# A helical minibinder against ubiquitin-related modifier 1

The site on ubiquitin-related modifier 1 homolog, from Ecdysozoa, poses a problem of mixed chemistry. Hydrophobic side chains on its strands lie beside acidic residues and exposed loop backbone. A partner must cover the nonpolar surface without stranding polar groups away from water. The binder here is an 81-residue helical miniprotein. All structures and outcomes below are computed, and none comes from experiment.

Target: MCDISLEFAGGAELLFESRKKQSVSLPPQDRPWTIDLLVKWLAKNLLKGNPEMFIHADGSGVRPGILVLINEIDWELLGGKDYRIQNNDSILFVSTLHGG

Starting binder: QDESDEEELLAIAKILIRLLRRLFEAAKNAKDPKSQKKIQRVIKRIRRMYSEVSEKYKRARKKRFKKKTKKKKKKKKKKKD

Modelled complex:
């Protein structure tokens, strides 16, 4: 069981029903939950509208310019997309506003 | 719209500054060259993001200031002319 806190800012929340913060219980699975799997799961299960506003069309990761913080640490310092999500992790996605 | 974008851009800038402070502290405390190099690479990326956000913020503020100055100029012209 993996319970996490998701936060969205900088316009990213608009893709998630304007919910800036929500708690999520990730479904159990045999593989460890990674950020890569989480992003795919979010795009499939919680994202409303055009997924290309959050992920690459091929599902290969978040769009360039989206900041990913895991417990206030930039995800690249923790292994990026391969980071293994821990119970009670807080994960923040920040878009830097495109257009306007 | 411009006021909403300005406020959101300011909030993003605050997040980036807070992150940069933490990254500078992490860089000071890093004991091995591999970790130091990785932290510096992240600092470089975050500084670039901050620069982009700062430019967008300045443009949004300039638009709002332009509207405010236009309004003030019309009011001043109406009264003094």

At the outset, binder I12 and L19 on helix 1 rest against target V94 and L69, while binder R22 pairs with target E72. From helix 2, binder R45 pairs with target D74 and E76, and binder M49 and V53 meet target L67 and T96. Every swap is made in the binder, and each trial is compared with the working design, the best obtained up to that point.

Trial 1. E8D/I15V/L19P gives what is likely a far poorer binder than the starting design. No reliable pose emerges. Before the swaps, binder E8 hydrogen-bonds to the backbone of target G10, binder I15 grazes target L67 and L69, and binder L19 lies against target L69. Proline lacks the amide hydrogen that a helix needs, making L19P a natural suspect, though the other swaps also shorten side chains that face the target.

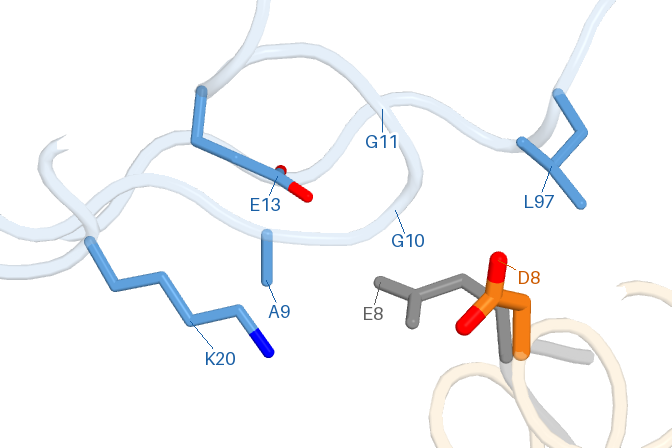
E8D near target G10, G11 and E13, overlaid on the earlier pose, with the old side chain gray, the new one orange and target residues blue. Each close-up shows one of several predicted models, with close polar atoms joined by dashes; a bond that most other predictions lack is treated as absent in the text.

Trial 2. With V42I/R45L/V53F, the binder is expected to bind much less tightly. The model cannot place it with confidence. Leucine cannot reproduce the salt bridges from binder R45 to target D74 and E76. The other swaps add bulk where binder V42 meets target D74, E76 and L77 and binder V53 meets target T96. Lost charge, crowding or both could be responsible.

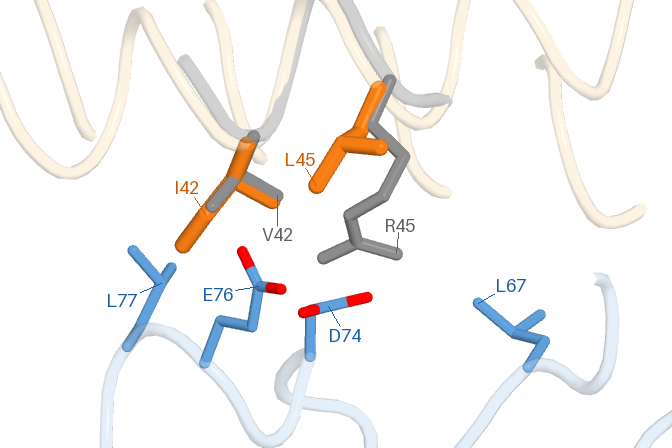
V42I and R45L overlaid on the earlier pose, near target L67, D74, E76 and L77.

Trial 3. The R45E swap is predicted to decrease affinity sharply. Again there is no dependable pose. A carboxylate replaces the cation that paired with target D74 and E76, presumably turning attraction into repulsion at this acidic patch.

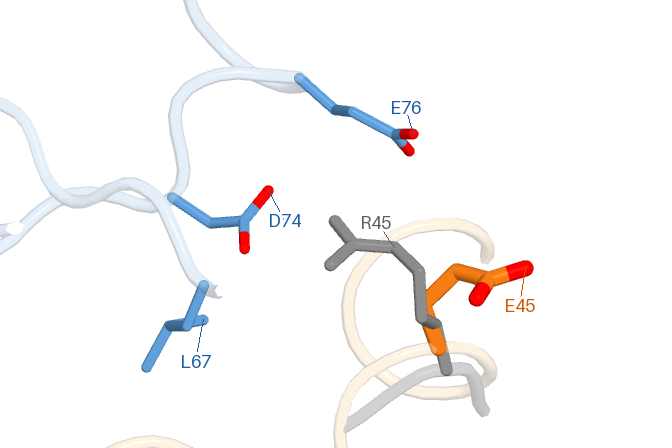
R45E overlaid on the earlier pose, near target L67, D74 and E76.

Trial 4. What is modeled here is R22Q, and it appears to impair binding severely. The complex no longer has a well-defined arrangement. Binder R22 lies along target E72 and pairs with its charge, which neutral glutamine cannot do. In this design that leaves helix 1 without a salt bridge, a plausible cause of the loss.

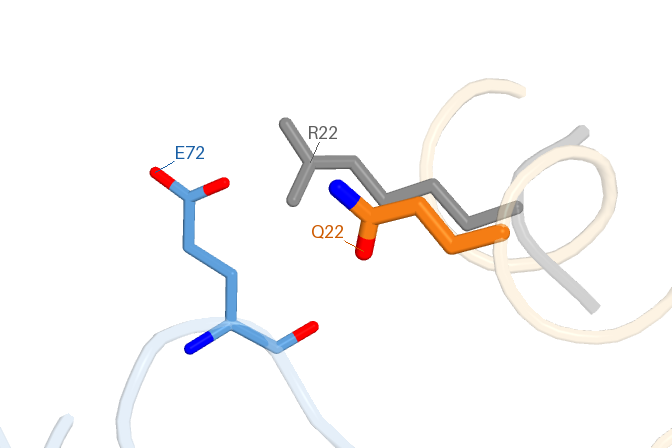
R22Q overlaid on the earlier pose, beside target E72.

Trial 5. D5R/R22Q/K72P likely makes a far weaker binder. Its placement is also uncertain. Binder D5 and K72 have no lasting contact with the target to lose, although proline could disturb helix 2. Since R22Q alone is enough for such a result, little can be learned about its companions.

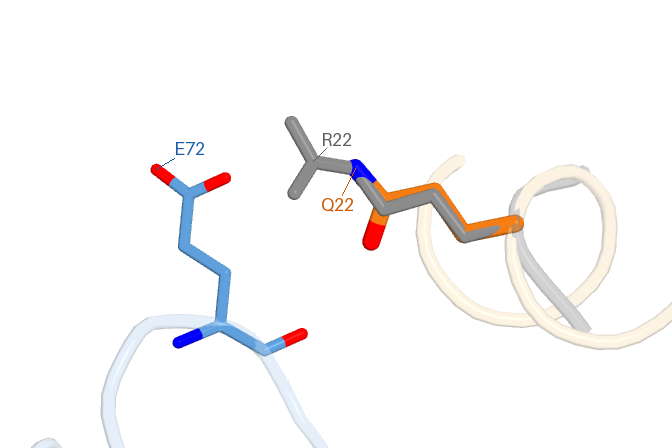
R22Q from the triple swap, overlaid on the earlier pose beside target E72.

Trial 6. With I46R, the binder is expected to bind more tightly. Isoleucine at this helix 2 position only brushes target L67 and D74. Arginine lays its aliphatic stem against L67 and forms salt bridges with target D74 and E76, so it seems to suit the boundary between nonpolar and acidic surface. Elsewhere, binder L19 gains contact with target D74, while binder K38 and V42 withdraw from target L77. I46R is carried into the working design.

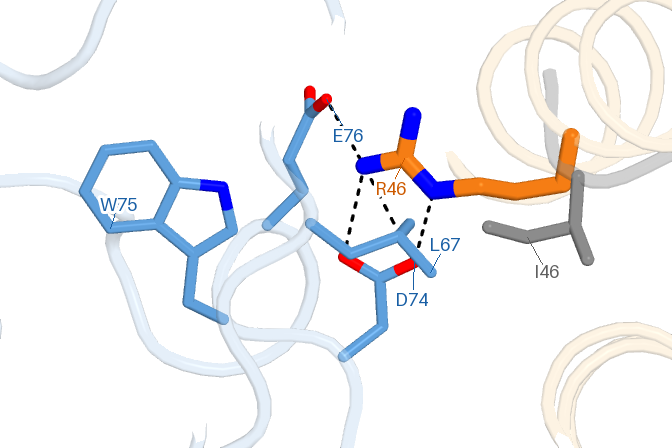
I46R among target L67, D74, W75 and E76.

Trial 7. The D5Q/E8K/R22Q combination is predicted to increase affinity. Binder E8 hydrogen-bonds to the backbone of target G10 and G11 but sits near the like charge of target E13. Lysine trades those bonds for a salt bridge with E13. Binder Q22 hydrogen-bonds to the backbone of target E72 and D74, and binder R18 takes over the pairing with E72. Binder Q5 makes no persistent contact. Binder I15 settles against target L69, while binder R46 lets go of target E76.

No single swap can claim the gain. R22Q, so costly in trial 4, may be acceptable here because other salt bridges now hold both helices. All three swaps join I46R in the working design.

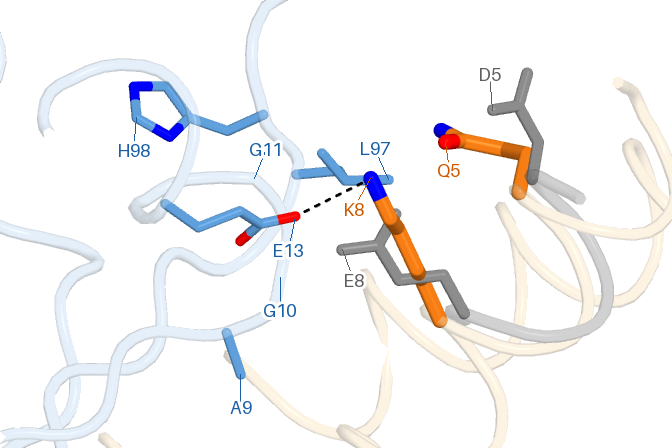
E8K and D5Q near target G10, G11, E13 and H98.

Trial 8. Modeling L9I/I12L/I39V suggests that it impairs binding. Binder L12 keeps the contact that isoleucine has with target T96 but loses that with target G10. Binder position 9 stays clear of the target, and position 39 still only skims target L77. These small differences do not readily explain the decline, and the working design stands.

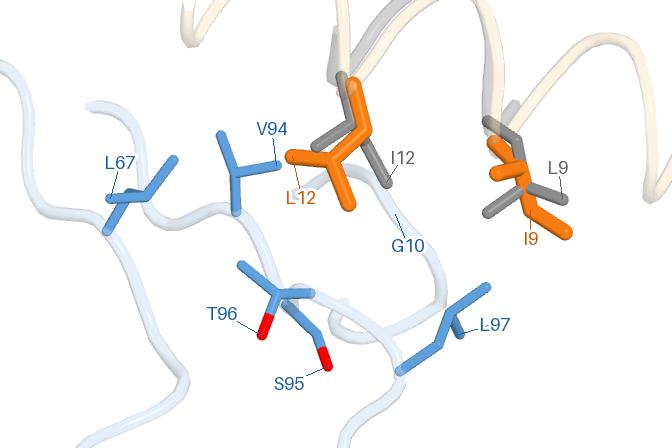
I12L and L9I near target G10, V94, T96 and L97.

Trial 9. R46V yields what is probably a far poorer binder than the working design. No convincing pose remains. Valine has no charge to offer target D74 and much less reach toward target L67. Together with trial 6, this suggests that a long cation serves the position better than a short, branched hydrocarbon.

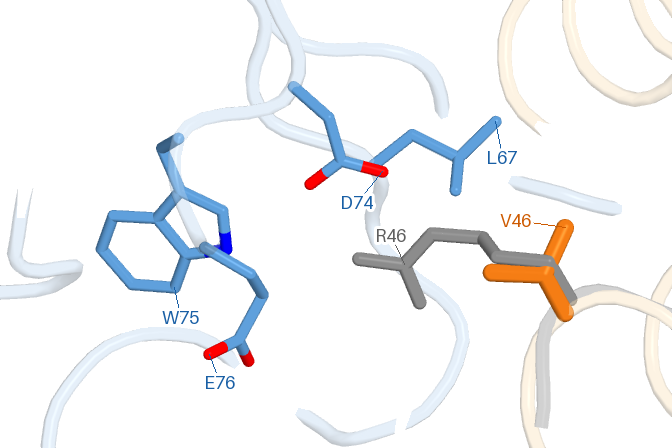
R46V overlaid on the earlier pose, near target L67, D74 and E76.

Trial 10. With E52R, the binder is expected to bind about as tightly. Glutamate at this helix 2 position has no regular partner, and arginine merely grazes target L97. Reversing a charge seems to matter little where no salt bridge is made or broken. The swap is not kept.

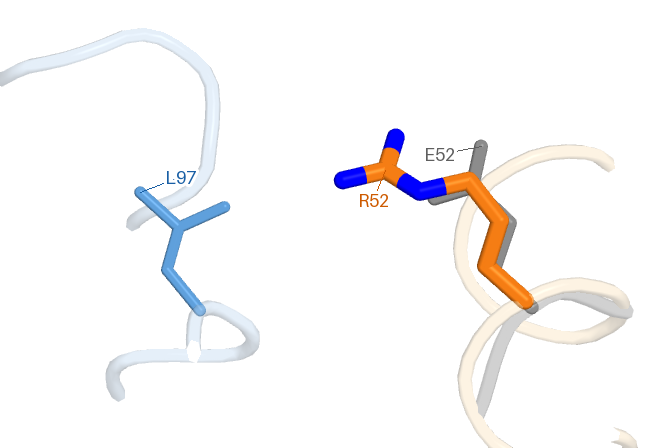
E52R beside target L97.

Trial 11. The K37A/E52R/K56N combination leaves predicted affinity essentially unaltered. Binder positions 37 and 52 engage nothing consistently, before or after. Binder K56 brushes the target's tail at L97, H98 and G99, and asparagine retains a faint touch on L97. These positions appear peripheral, and the working design is unchanged.

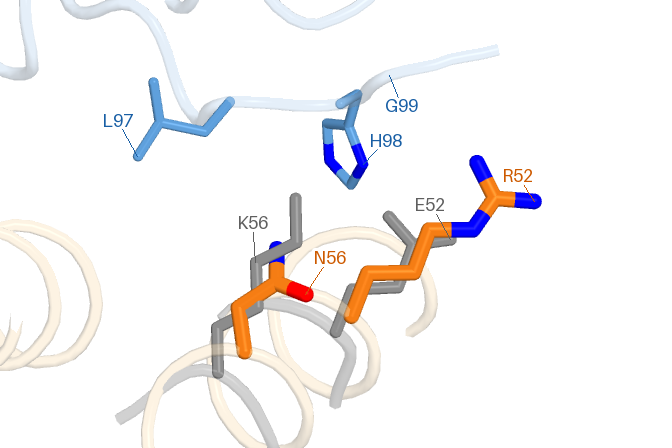
K56N and E52R near target L97, H98 and G99.

Trial 12. The model of L19G/Q22N/K56R points to greatly impaired binding. Binder L19 spans target L67, L69 and D74, and glycine gives up all of this while also favoring the helix less. Binder N22, shorter than glutamine, bonds to the backbone of target E72 but no longer to D74. Binder I15 and M49 lose target L69 and L67, respectively. Binder R56 gains a backbone hydrogen bond to target T96 and contact with target H98, but these apparently cannot offset the hollowed center.

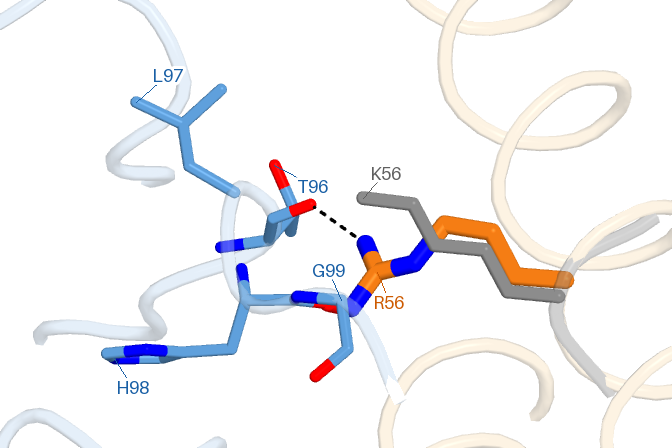
K56R near target T96, L97, H98 and G99.

Trial 13. R45K is likely on a par with the working design in affinity. The salt bridge from binder R45 to target E76 fades to a glancing contact, and binder I12 leaves target G10. Set beside trial 3, this suggests that a nearby positive charge suffices, at least with binder R46 present. Arginine is retained.

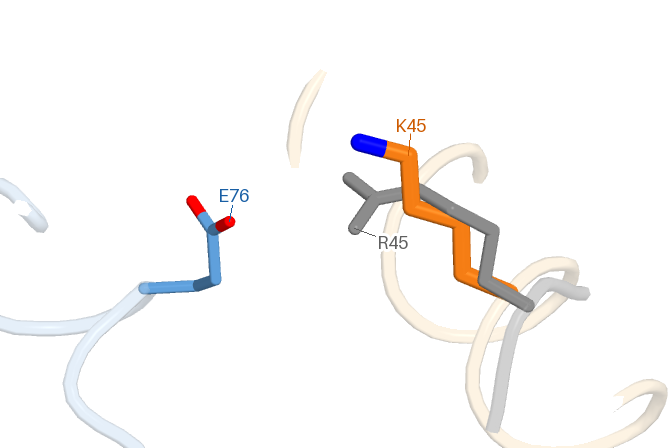
R45K beside target E76.

Trial 14. With R18K, the binder is expected to hold the target about as tightly. Lysine preserves the salt bridge from helix 1 to target E72, so the charge seems to count for more than the shape of the group carrying it. The working design keeps R18.

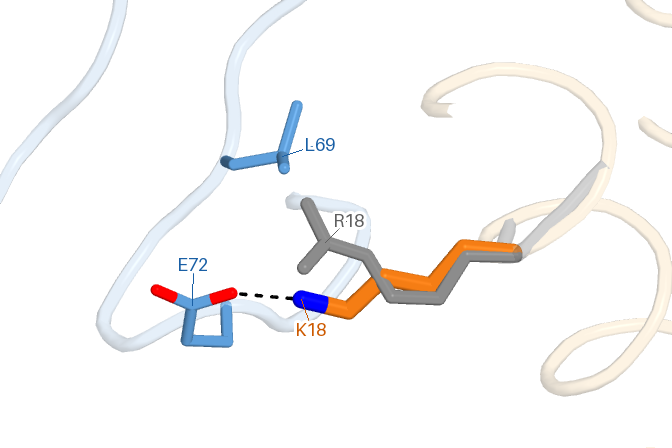
R18K near target L69 and E72.

Trial 15. The K8Y/L23V/K56L combination is predicted to lower affinity. Binder Y8 rests against target G10 and bonds to its backbone, but forfeits the salt bridge with target E13. Binder V23 still meets target L77, and binder L56 loses lysine's light contact with the target's tail. Binder R18 also parts from target E72. Weaker charge pairing along helix 1 is a reasonable explanation, though no swap is tested alone.

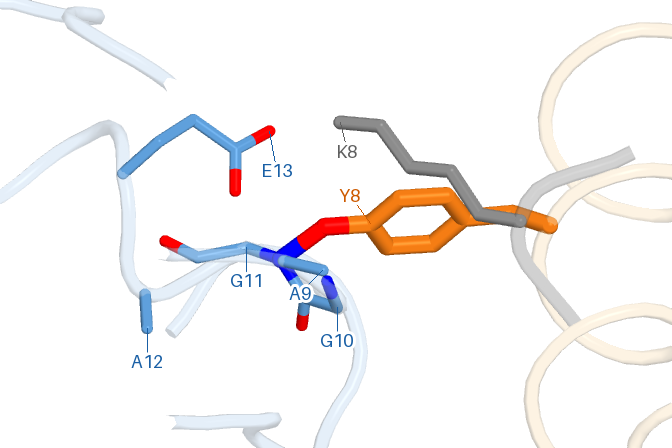
K8Y near target G10, G11 and E13.

Trial 16. When I15S/I39M/V53T is modeled, binding appears to suffer greatly. Binder I15 covers target L69 and V94, whereas small, polar serine makes no lasting contact. Binder T53 only skims target T96, against which valine sits firmly. Binder M39 reaches target L77, but binder A26 loses it. Uncovering the hydrophobic strands is probably the main cost, although the swaps cannot be separated.

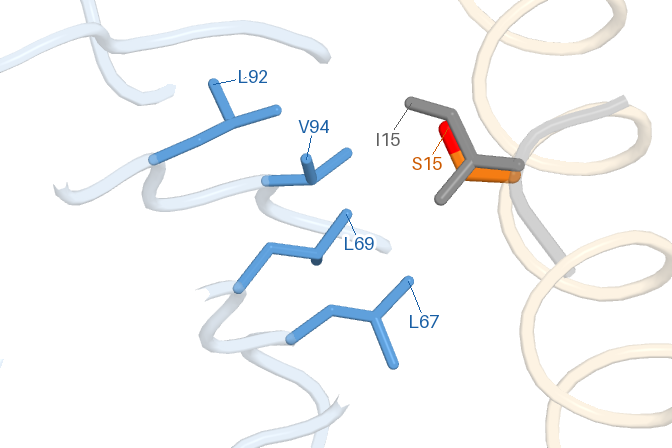
I15S near target L67, L69, L92 and V94.

Trial 17. Q5L/K8R/Q22R likely binds on a level with the working design. Binder R22 pairs with target E72 in place of binder R18, and hydrogen-bonds to its backbone. Binder R8 lies against target G10, G11 and H98 instead of pairing with target E13, and binder L5 brushes the target's tail. Binder V42 gains target D74 and L77, while binder I15 and L16 lose target L69 and L67, respectively. The gains and losses seem to cancel, and the swaps are not kept.

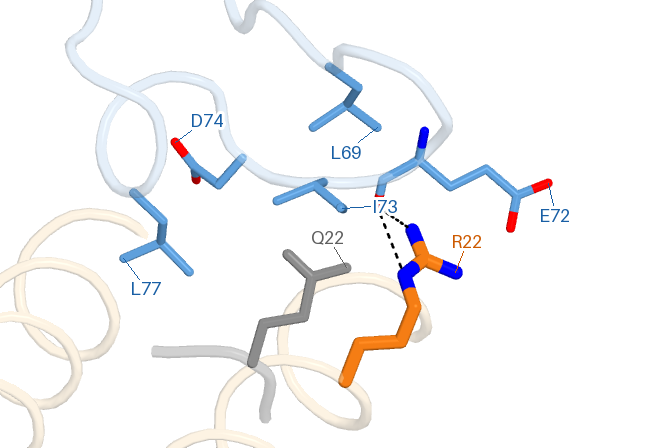
Q22R near target E72, I73, D74 and L77.

Trial 18. With K8L/L23F/R46Q, the binder is expected to bind far less tightly. Binder L8 touches target G10 but cannot pair with target E13. Binder Q46 replaces the salt bridge to target D74 with a hydrogen bond and leaves target L67. Binder F23 spreads beyond target L77 to D74 and E76, while binder A26 loses L77. In light of trial 9, removing arginine 46 is a probable contributor.

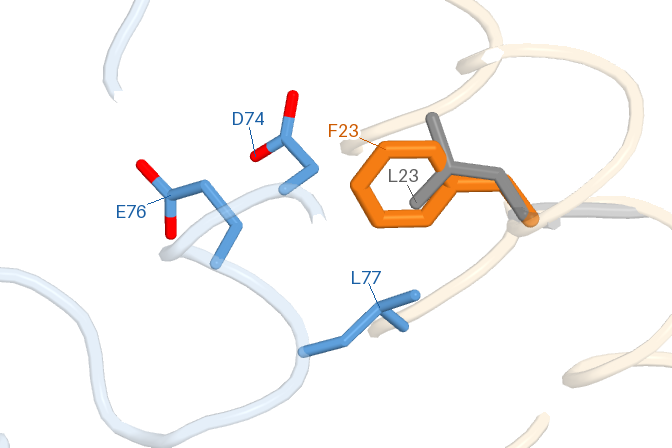
L23F near target D74, E76 and L77.

Trial 19. The I15L swap does not appreciably alter predicted affinity. Leucine keeps target V94 and exchanges target L69 for L67, while binder I12 slips off target G10. Either isomer seems able to cover this nonpolar patch, and isoleucine stays.

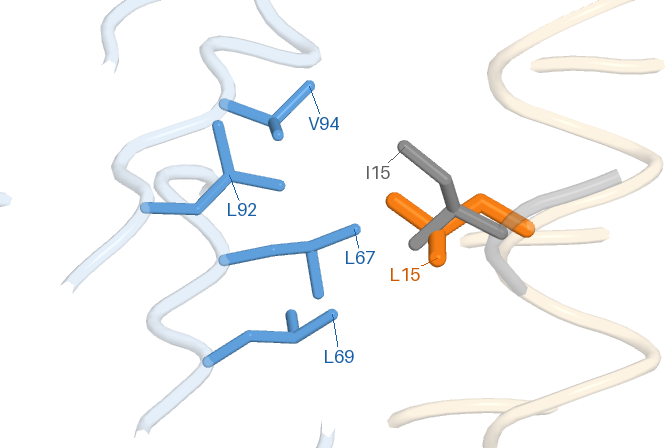
I15L near target L67, L69, L92 and V94.

The best design overall is that of trial 7, carrying D5Q/E8K/R22Q/I46R. It is predicted to bind far better than the starting design, and its interface is modeled with confidence.

Final binder: QDESQEEKLLAIAKILIRLLRQLFEAAKNAKDPKSQKKIQRVIKRRRRMYSEVSEKYKRARKKRFKKKTKKKKKKKKKKKD

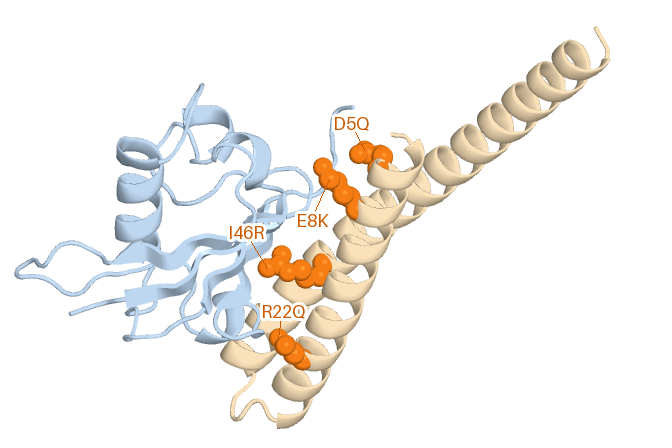
The final complex, with the target pale blue, the binder pale orange and side chains that differ from the start as orange spheres.

The predictions favor a nonpolar center bordered by positive charge. Binder L16, L19 and M49, with isoleucine or leucine at 15, cover the strand surface formed by target L67, L69 and V94. Binder I12 and V53 extend the contact to target T96, and binder L23 and A26 to target L77.

At the border, the clearest preference is for arginine at binder position 46, reaching both target L67 and D74. Arginine or lysine serves at binder 45, near target E76, and at binder 18, opposite target E72. Lysine at binder 8 complements target E13, though its benefit is never isolated. Glutamine at binder 22 can bond to the target's loop backbone, but succeeds only in designs with other salt bridges in place. Binder positions 37, 52 and 56 appear tolerant.

The models argue against an acid at binder 45 and a short or neutral side chain at 46. On the evidence of combined swaps, they also disfavor serine at 15 and glycine or proline at 19, and new contacts at the rim do not appear to repay a gap over the target's hydrophobic strands.